# A minibinder against spore coat protein C

The starting design is an 82-residue minibinder that sets its beta sheet against spore coat protein C of the Bacillus cereus group.

Target sequence: MGNYFYDYYESDRTFKNNINRRDDYKFSSPICNFFKKLTSGDNIDTLIIGGKNHSVDAFVGFDENTGVITFVKDDGAVFIVGCDRLDAVIIDDRDC

Starting binder: SKIMLITGYQADEDGNNNLFLARRNGKYVIVLFKYDPKTGKLYQKIVKEIDTDNKDEVMKEFDKAYEELLKEIEEEELKLLQ

Folding the sequences together gives this model.
């Protein structure tokens, strides 16, 4: 059964490619820029990489020189990925 | 509820205002992330819910919201100079 976010992934990929072409500075894509302002311990729910969901728990750090982001999962395992590899990021709605 | 961040724009030179196109509760939404460097806090606000799934119309609404945010930031900066 398709997940709500999975079902919209392929249709949204064309949006992402068109918009991301507006900014060609190193590790300055919109999603990369989002992580530049996070604090270690901030909750991240899911990373979408190559059309696949990866559950994580929290942001640990972002090395802006290499573009590498470190996360921790619920079980304490470390998850490391380049920010340019992320197709989308799912977070909790904190505005309420 | 959960928000899927898709793409966005940086609205100021320091990256303290970032506007995102996102998906939430079956709709496209426009979300502002505002960072306060004095406190280190990142605030998030739903600026608008977009009532269509037509990608061209969604993009037009997103670009419009971005231009409005740029104007607001510019006006705030000009007031501080006076």
């Amino acid at each position: 059964m398709g997940n709500y976010f999975y079902d919209y992934y392929e249709s949204d990929r064309t949006f992402k490619n068109n918009i991301n072409r507006r900014d060609d500075y190193k590790f300055s894509s919109p999603i990369c820029n989002f992580f530049k302002k996070l604090t270690s311990g901030d909750n991240i729910d899911t990373l979408i990489i190559g059309g696949k969901n990866h559950s994580v728990d929290a942001f640990v750090g972002f090395d802006e020189n290499t573009g590498v982001i470190t996360f921790v999962k619920d079980d304490g395992a470390v998850f490391i990925v380049g920010c340019d590899r992320l197709d989308a990021v799912i977070i909790d709605d904190r505005d309420c | 509820s959960k928000i899927m961040l898709i793409t966005g724009y940086q609205a100021d030179e320091d990256g303290n205002n970032n506007l995102f196109l996102a998906r939430r509760n079956g709709k496209y939404v426009i979300v502002l992330f505002k960072y306060d460097p004095k406190t280190g806090k990142l605030y998030q606000k739903i600026v608008k819910e977009i009532d269509t799934d037509n990608k061209d119309e969604v993009m037009k609404e997103f670009d419009k919201a971005y231009e409005e945010l740029l104007k607001e930031i510019e006006e705030e900066e000009l007031k501080l100079l006076q």

The binder's first strand pairs with a target strand, the backbones of Ile3 and Leu5 hydrogen-bonding to target Ile91 and Val89. Binder Leu5, Phe20 and Phe33 gather around Phe34 on a target helix, with polar contacts on either side. All structures and binding effects here come from computation, not measurement. Each variant is built from the reference, the best design so far, and compared with it.

## The N-terminus and the contacts with the target helix

Problem: With S1D/M59L/F62L, is the binder predicted to become less sticky toward the target?

Solution: No, stickier, and this variant becomes the reference. Binder Asp1 keeps the backbone bond to target Asp93 and rests against it despite their like charges. Binder Leu59 and Leu62 lose contact with target Ile19. These contacts do not readily explain the gain.

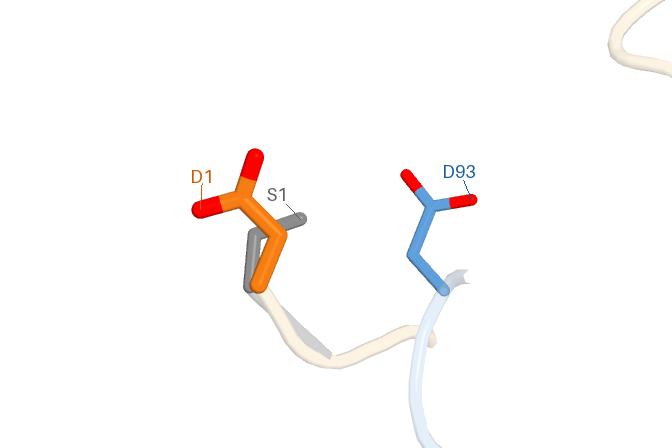
S1D beside target Asp93, with the old side chain gray, the new one orange and the target blue. Throughout, dashed lines are the polar contacts of just the one model drawn; the description keeps to bonds found in a majority of the models.

Problem: Is the predicted effect of N18Q/K55E beneficial, detrimental or neutral?

Solution: Beneficial, and both changes carry forward. Binder Asn18 only grazes the target, whereas Gln18 hydrogen-bonds to the backbone of target Asn33 and Phe34, probably thanks to its longer reach. Binder position 55 has no lasting contact in either design.

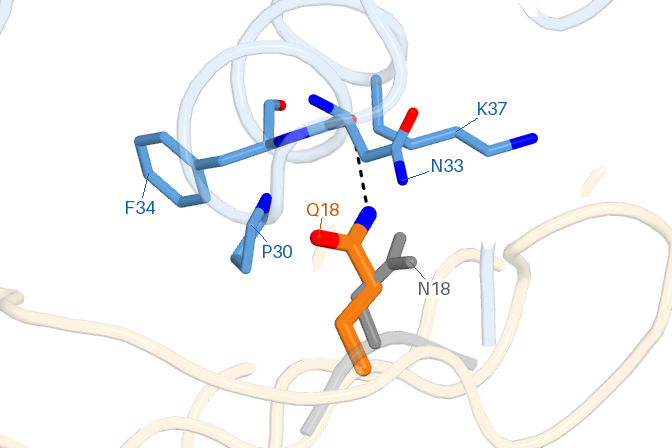
N18Q with target Pro30, Asn33, Phe34 and Lys37.

Problem: If we make G15K/Y43E, do we lose predicted affinity?

Solution: No, it is roughly kept, and the reference stays. Binder Lys15 forms a salt bridge with target Asp23 but approaches positive target Lys36, while Y43E gives up contact with target Cys96. Gains and losses may cancel.

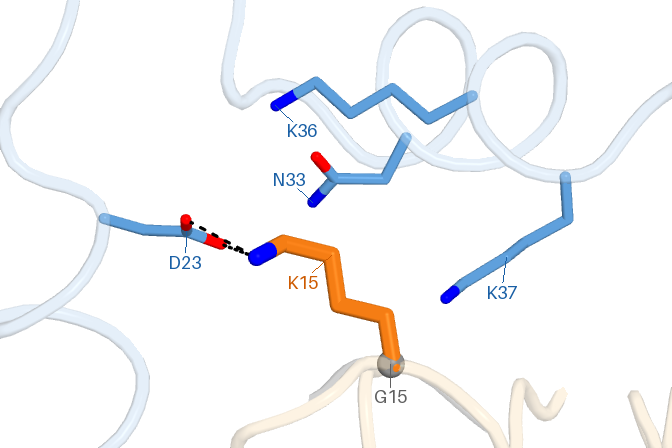
G15K with target Asp23, Asn33, Lys36 and Lys37, the old binder overlaid on the new pose.

## The first strand and its neighbours

Problem: Is I3K/F33A expected to outperform the reference in binding?

Solution: No, it underperforms by a wide margin. Binder Lys3 keeps the strand pairing and adds a salt bridge to target Asp93, but Ala33 loses the ring's contacts with target Phe34 and Ile91. The new charge pair probably cannot repay that lost hydrophobic packing.

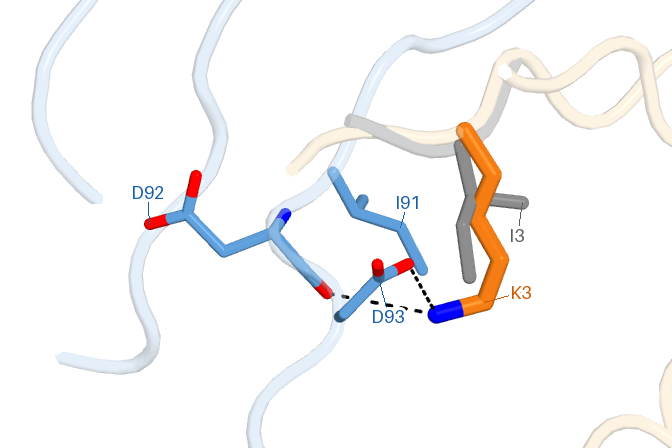
I3K with target Ile91, Asp92 and Asp93.

Problem: Does G8M/Q10D make the modelled binder less sticky?

Solution: Yes, far less. Binder Met8 presses against target Pro30 and Asn33, and binder Asp10 hydrogen-bonds to the latter. The binder moves, its Phe20 leaving target Pro30 and its Gln18 losing the bond to target Phe34. Bulk in place of glycine may wedge the surfaces apart.

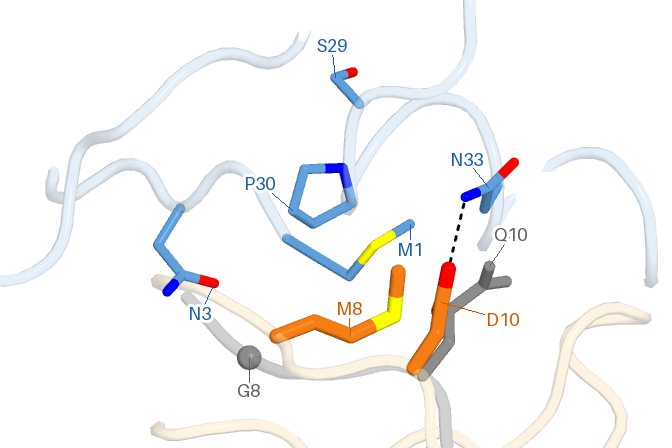
G8M/Q10D near target Ser29, Pro30 and Asn33, the old binder overlaid on the new pose.

Problem: Which label fits the prediction for L5A/Q18N: beneficial, detrimental or neutral?

Solution: Strongly detrimental. Binder Ala5 retains its backbone bond to target Val89 but no longer reaches target Phe34, and binder Asn18 loses the bonds to the helix backbone. Both shorter side chains withdraw from the same patch, so either could be responsible.

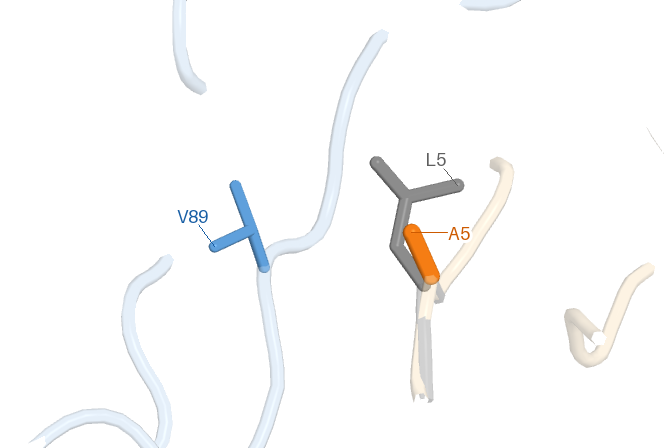
L5A with target Val89, the old binder overlaid on the new pose.

Problem: Does I3P/M4A cost predicted affinity?

Solution: Yes, affinity falls. Binder Ala4 still touches target Ile90 but loses methionine's contacts with target Ile48 and Ala88. Binder Pro3 keeps a backbone bond to target Ile91, while binder Asp1 loses its own to target Asp93. Proline lacks an amide hydrogen and may fray the pairing.

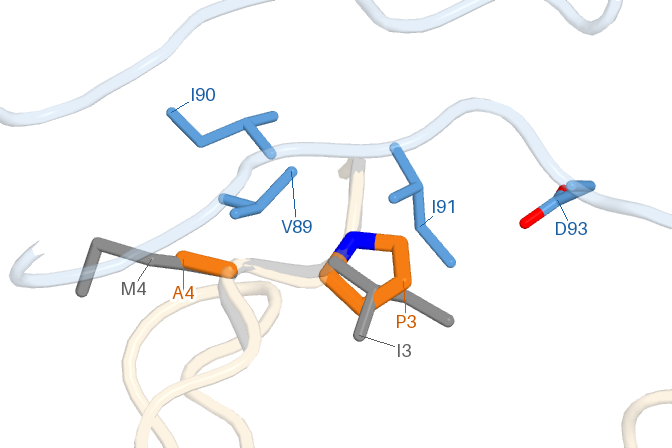
I3P/M4A with target Val89, Ile90, Ile91 and Asp93, the old binder overlaid on the new pose.

Problem: Does L5I/Q18F/F33M outperform the reference in computed binding?

Solution: No, it falls far behind. Binder Ile5 trades target Phe34 for Ile91, and binder Met33 keeps only Phe34 of that pair. Binder Phe18 lies along the target helix without glutamine's hydrogen bonds. Hydrophobicity alone seems insufficient here, with shape and polar bonding probably mattering too.

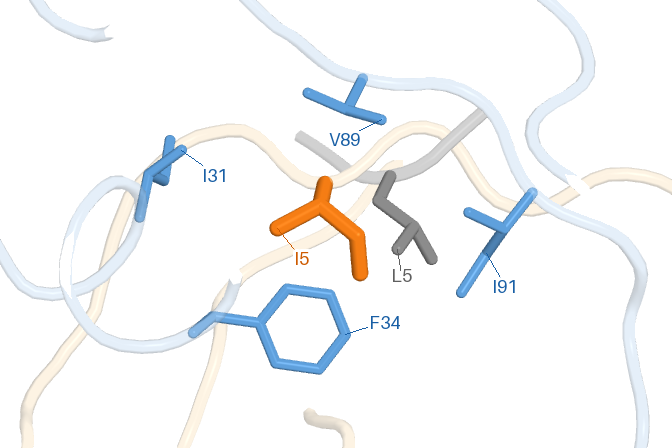
L5I with target Ile31, Phe34, Val89 and Ile91.

Problem: With D1S/I6M/I73V, should we expect a less sticky binder?

Solution: No, it is predicted to be about equally sticky, and the reference stands. Binder Ser1 keeps the backbone bond to target Asp93, suggesting that aspartate is dispensable at position 1. Binder Met6, like isoleucine, only brushes target Ile31 and Asp87, and binder position 73 stays out of the interface.

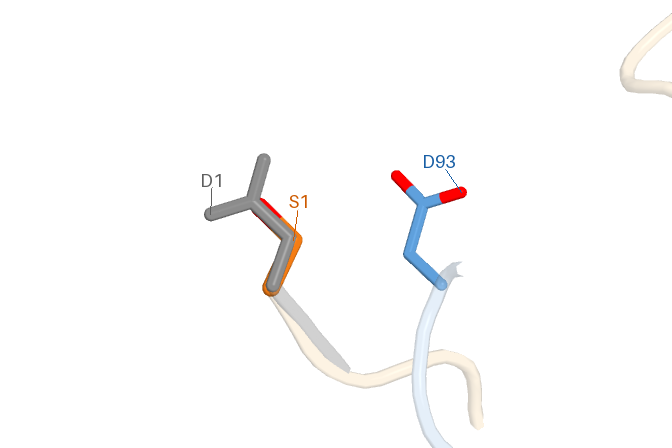
D1S with target Asp93, the old binder overlaid on the new pose.

## Across the binder's sheet

Problem: Is Q18E/Q44M/L62F computed to be beneficial, detrimental or neutral?

Solution: Neutral, so it is not kept. Binder Glu18 replaces the helix backbone bonds with another hydrogen bond to target Asn33, which may compensate. Q44M moves a contact from target Arg94 to Asp93, and binder Phe62 makes no lasting contact.

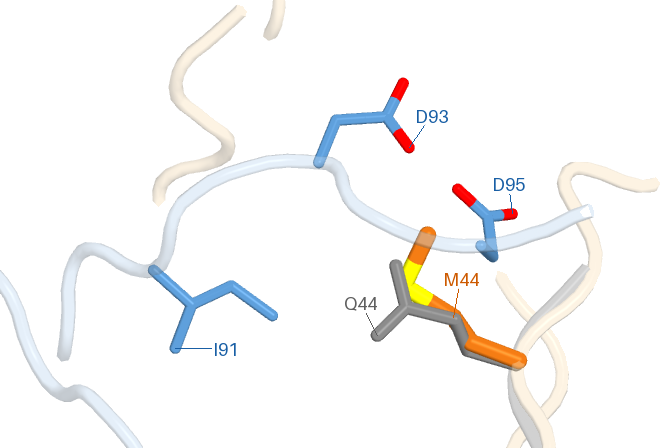
Q44M with target Ile91, Asp93 and Asp95, the old binder overlaid on the new pose.

Problem: If we make G15A/F20I, does modelled affinity fall?

Solution: Yes, steeply. Binder Ala15, like glycine, hardly meets target Lys37. Binder Ile20 keeps target Phe34 but loses Pro30, and the binder resettles. A broad ring probably spans these residues better than a branched side chain, though losing the loop glycine could also contribute.

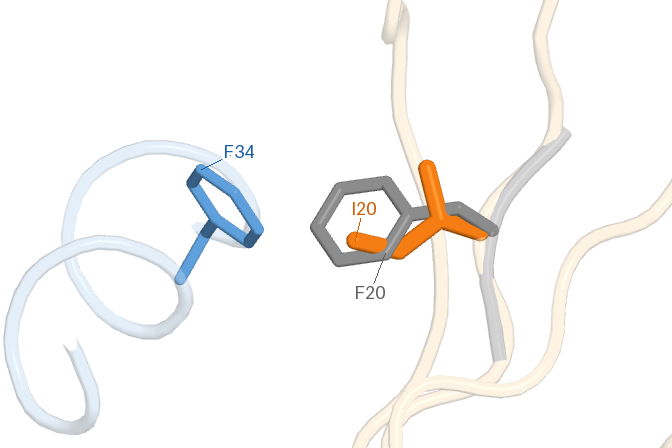
F20I with target Phe34, the old binder overlaid on the new pose.

Problem: Is D1M/Q18A/Q44M predicted to bind better than the reference?

Solution: No, far worse. Binder Met1 keeps its backbone bond to target Asp93, and binder Met44 touches target Asp93 and Cys96. Binder Ala18, however, loses its hold on the helix, and Lys2 its salt bridge to target Asp92. The missing polar group at position 18 is a plausible cause, though not isolated.

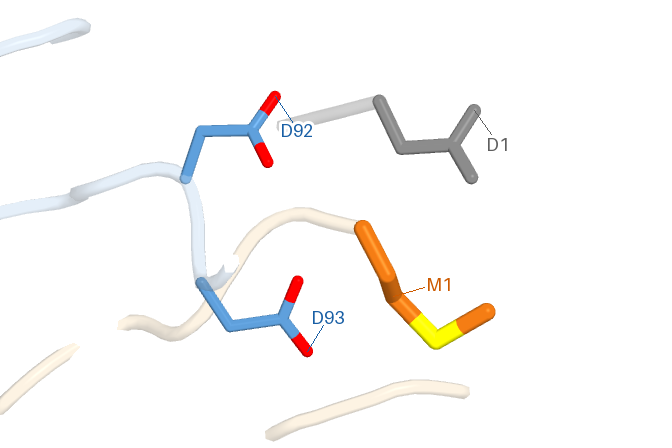
D1M with target Asp92 and Asp93.

Problem: Does I3A/Q18F leave the binder less sticky in the prediction?

Solution: Yes, less sticky. Binder Ala3 preserves the strand pairing but no longer leans on target Asp93. Binder Phe18 covers target Asn33, Phe34 and Lys37, yet its ring cannot supply glutamine's hydrogen bonds, and binder Asn16 loses its bond to target Lys37. This rim appears to prefer polar partners.

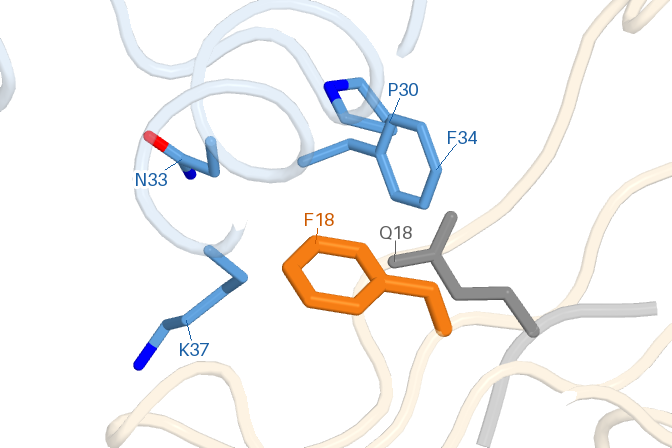
Q18F with target Pro30, Asn33, Phe34 and Lys37.

## Around the target's C-terminal segment

Problem: Which label suits the predicted effect of K2N/I3L: beneficial, detrimental or neutral?

Solution: Neutral, leaving the reference in place. Binder Asn2 gives up the salt bridges to target Asp45 and Asp92, while binder Leu3 adds packing against target Ile91. Either the bridges contribute little or the packing offsets their loss.

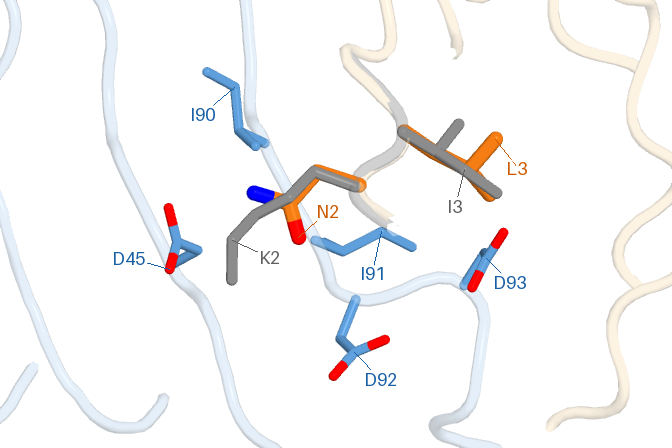
K2N/I3L with target Asp45 and Ile90 through Asp93, the old binder overlaid on the new pose.

Problem: Do we lose predicted affinity with I6L/Q10E/Q44M?

Solution: No, we gain it, and this variant becomes the reference. Binder Glu10 adds a hydrogen bond to target Asn33 while staying against it, and Q44M exchanges target Arg94 for Cys96, a suitable partner for nonpolar methionine. Binder Leu6 remains peripheral. Q44M also appears in neutral and much poorer variants, so the credit goes to the combination.

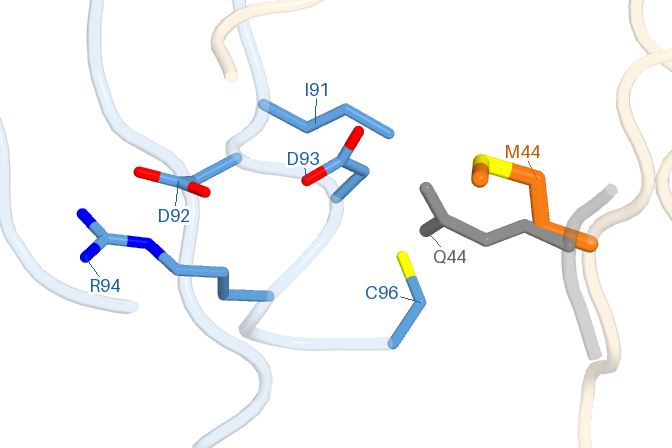
Q44M with target Ile91, Asp92, Asp93, Arg94 and Cys96.

Problem: Is K2E/F20Y/M44H expected to outperform this reference?

Solution: No, it underperforms. Binder Glu2 turns the salt bridge with target Asp45 into a likely repulsion. Binder Tyr20 bonds to the backbone of target Phe34 but leaves Pro30, and binder His44 touches target Asp93 as well as Cys96. Binder Glu10 also loses its bond to target Asn33, so several losses may contribute.

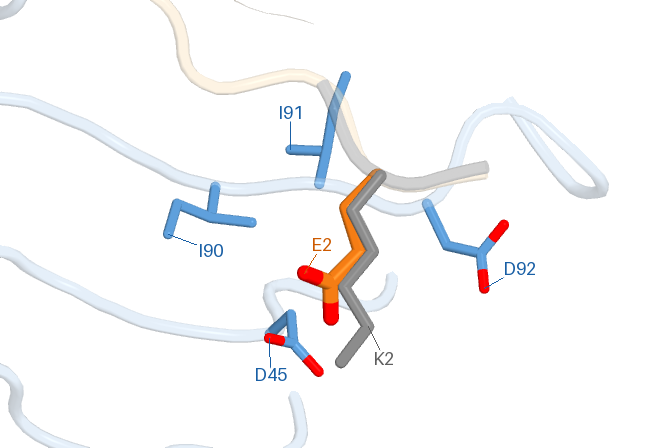
K2E with target Asp45, Ile90, Ile91 and Asp92, the old binder overlaid on the new pose.

## The whole interface

The best design carries S1D/I6L/Q10E/N18Q/Q44M/K55E/M59L/F62L. It is predicted to bind far better than the start, and its interface is modelled with confidence.

Final binder: DKIMLLTGYEADEDGNNQLFLARRNGKYVIVLFKYDPKTGKLYMKIVKEIDTDNEDEVLKELDKAYEELLKEIEEEELKLLQ

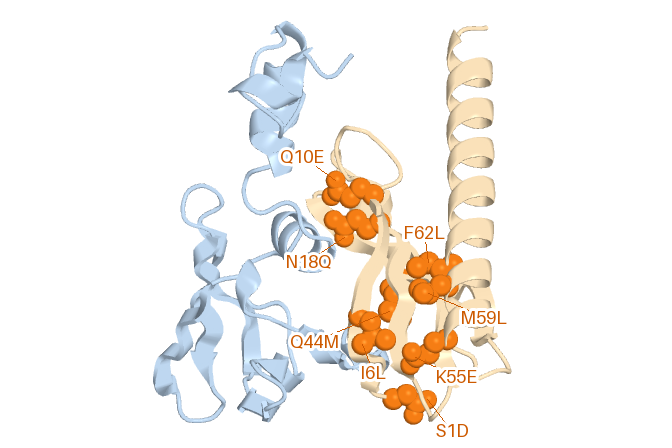
The final complex, with the target pale blue, the binder pale orange and side chains that differ from the start as orange spheres.

The predictions favor a binder strand paired with target Val89 through Asp93, carrying sizeable nonpolar side chains: isoleucine or leucine at position 3 and methionine at 4. Around target Phe34, they favor binder Leu5, Phe20 and Phe33, whose two rings also reach target Pro30 and Ile91, respectively. Toward target Asn33, they favor long polar side chains, such as binder Glu10 and Gln18. Binder Met44 can sit against target Cys96, and position 1 accepts serine or aspartate.

Because every variant combines changes, the cautions are inferences. The predictions argue against shrinking or reshaping the hydrophobic cluster, adding bulk at binder Gly8, putting proline at position 3, removing hydrogen bonding at position 18, or placing an acid at position 2 opposite target Asp45.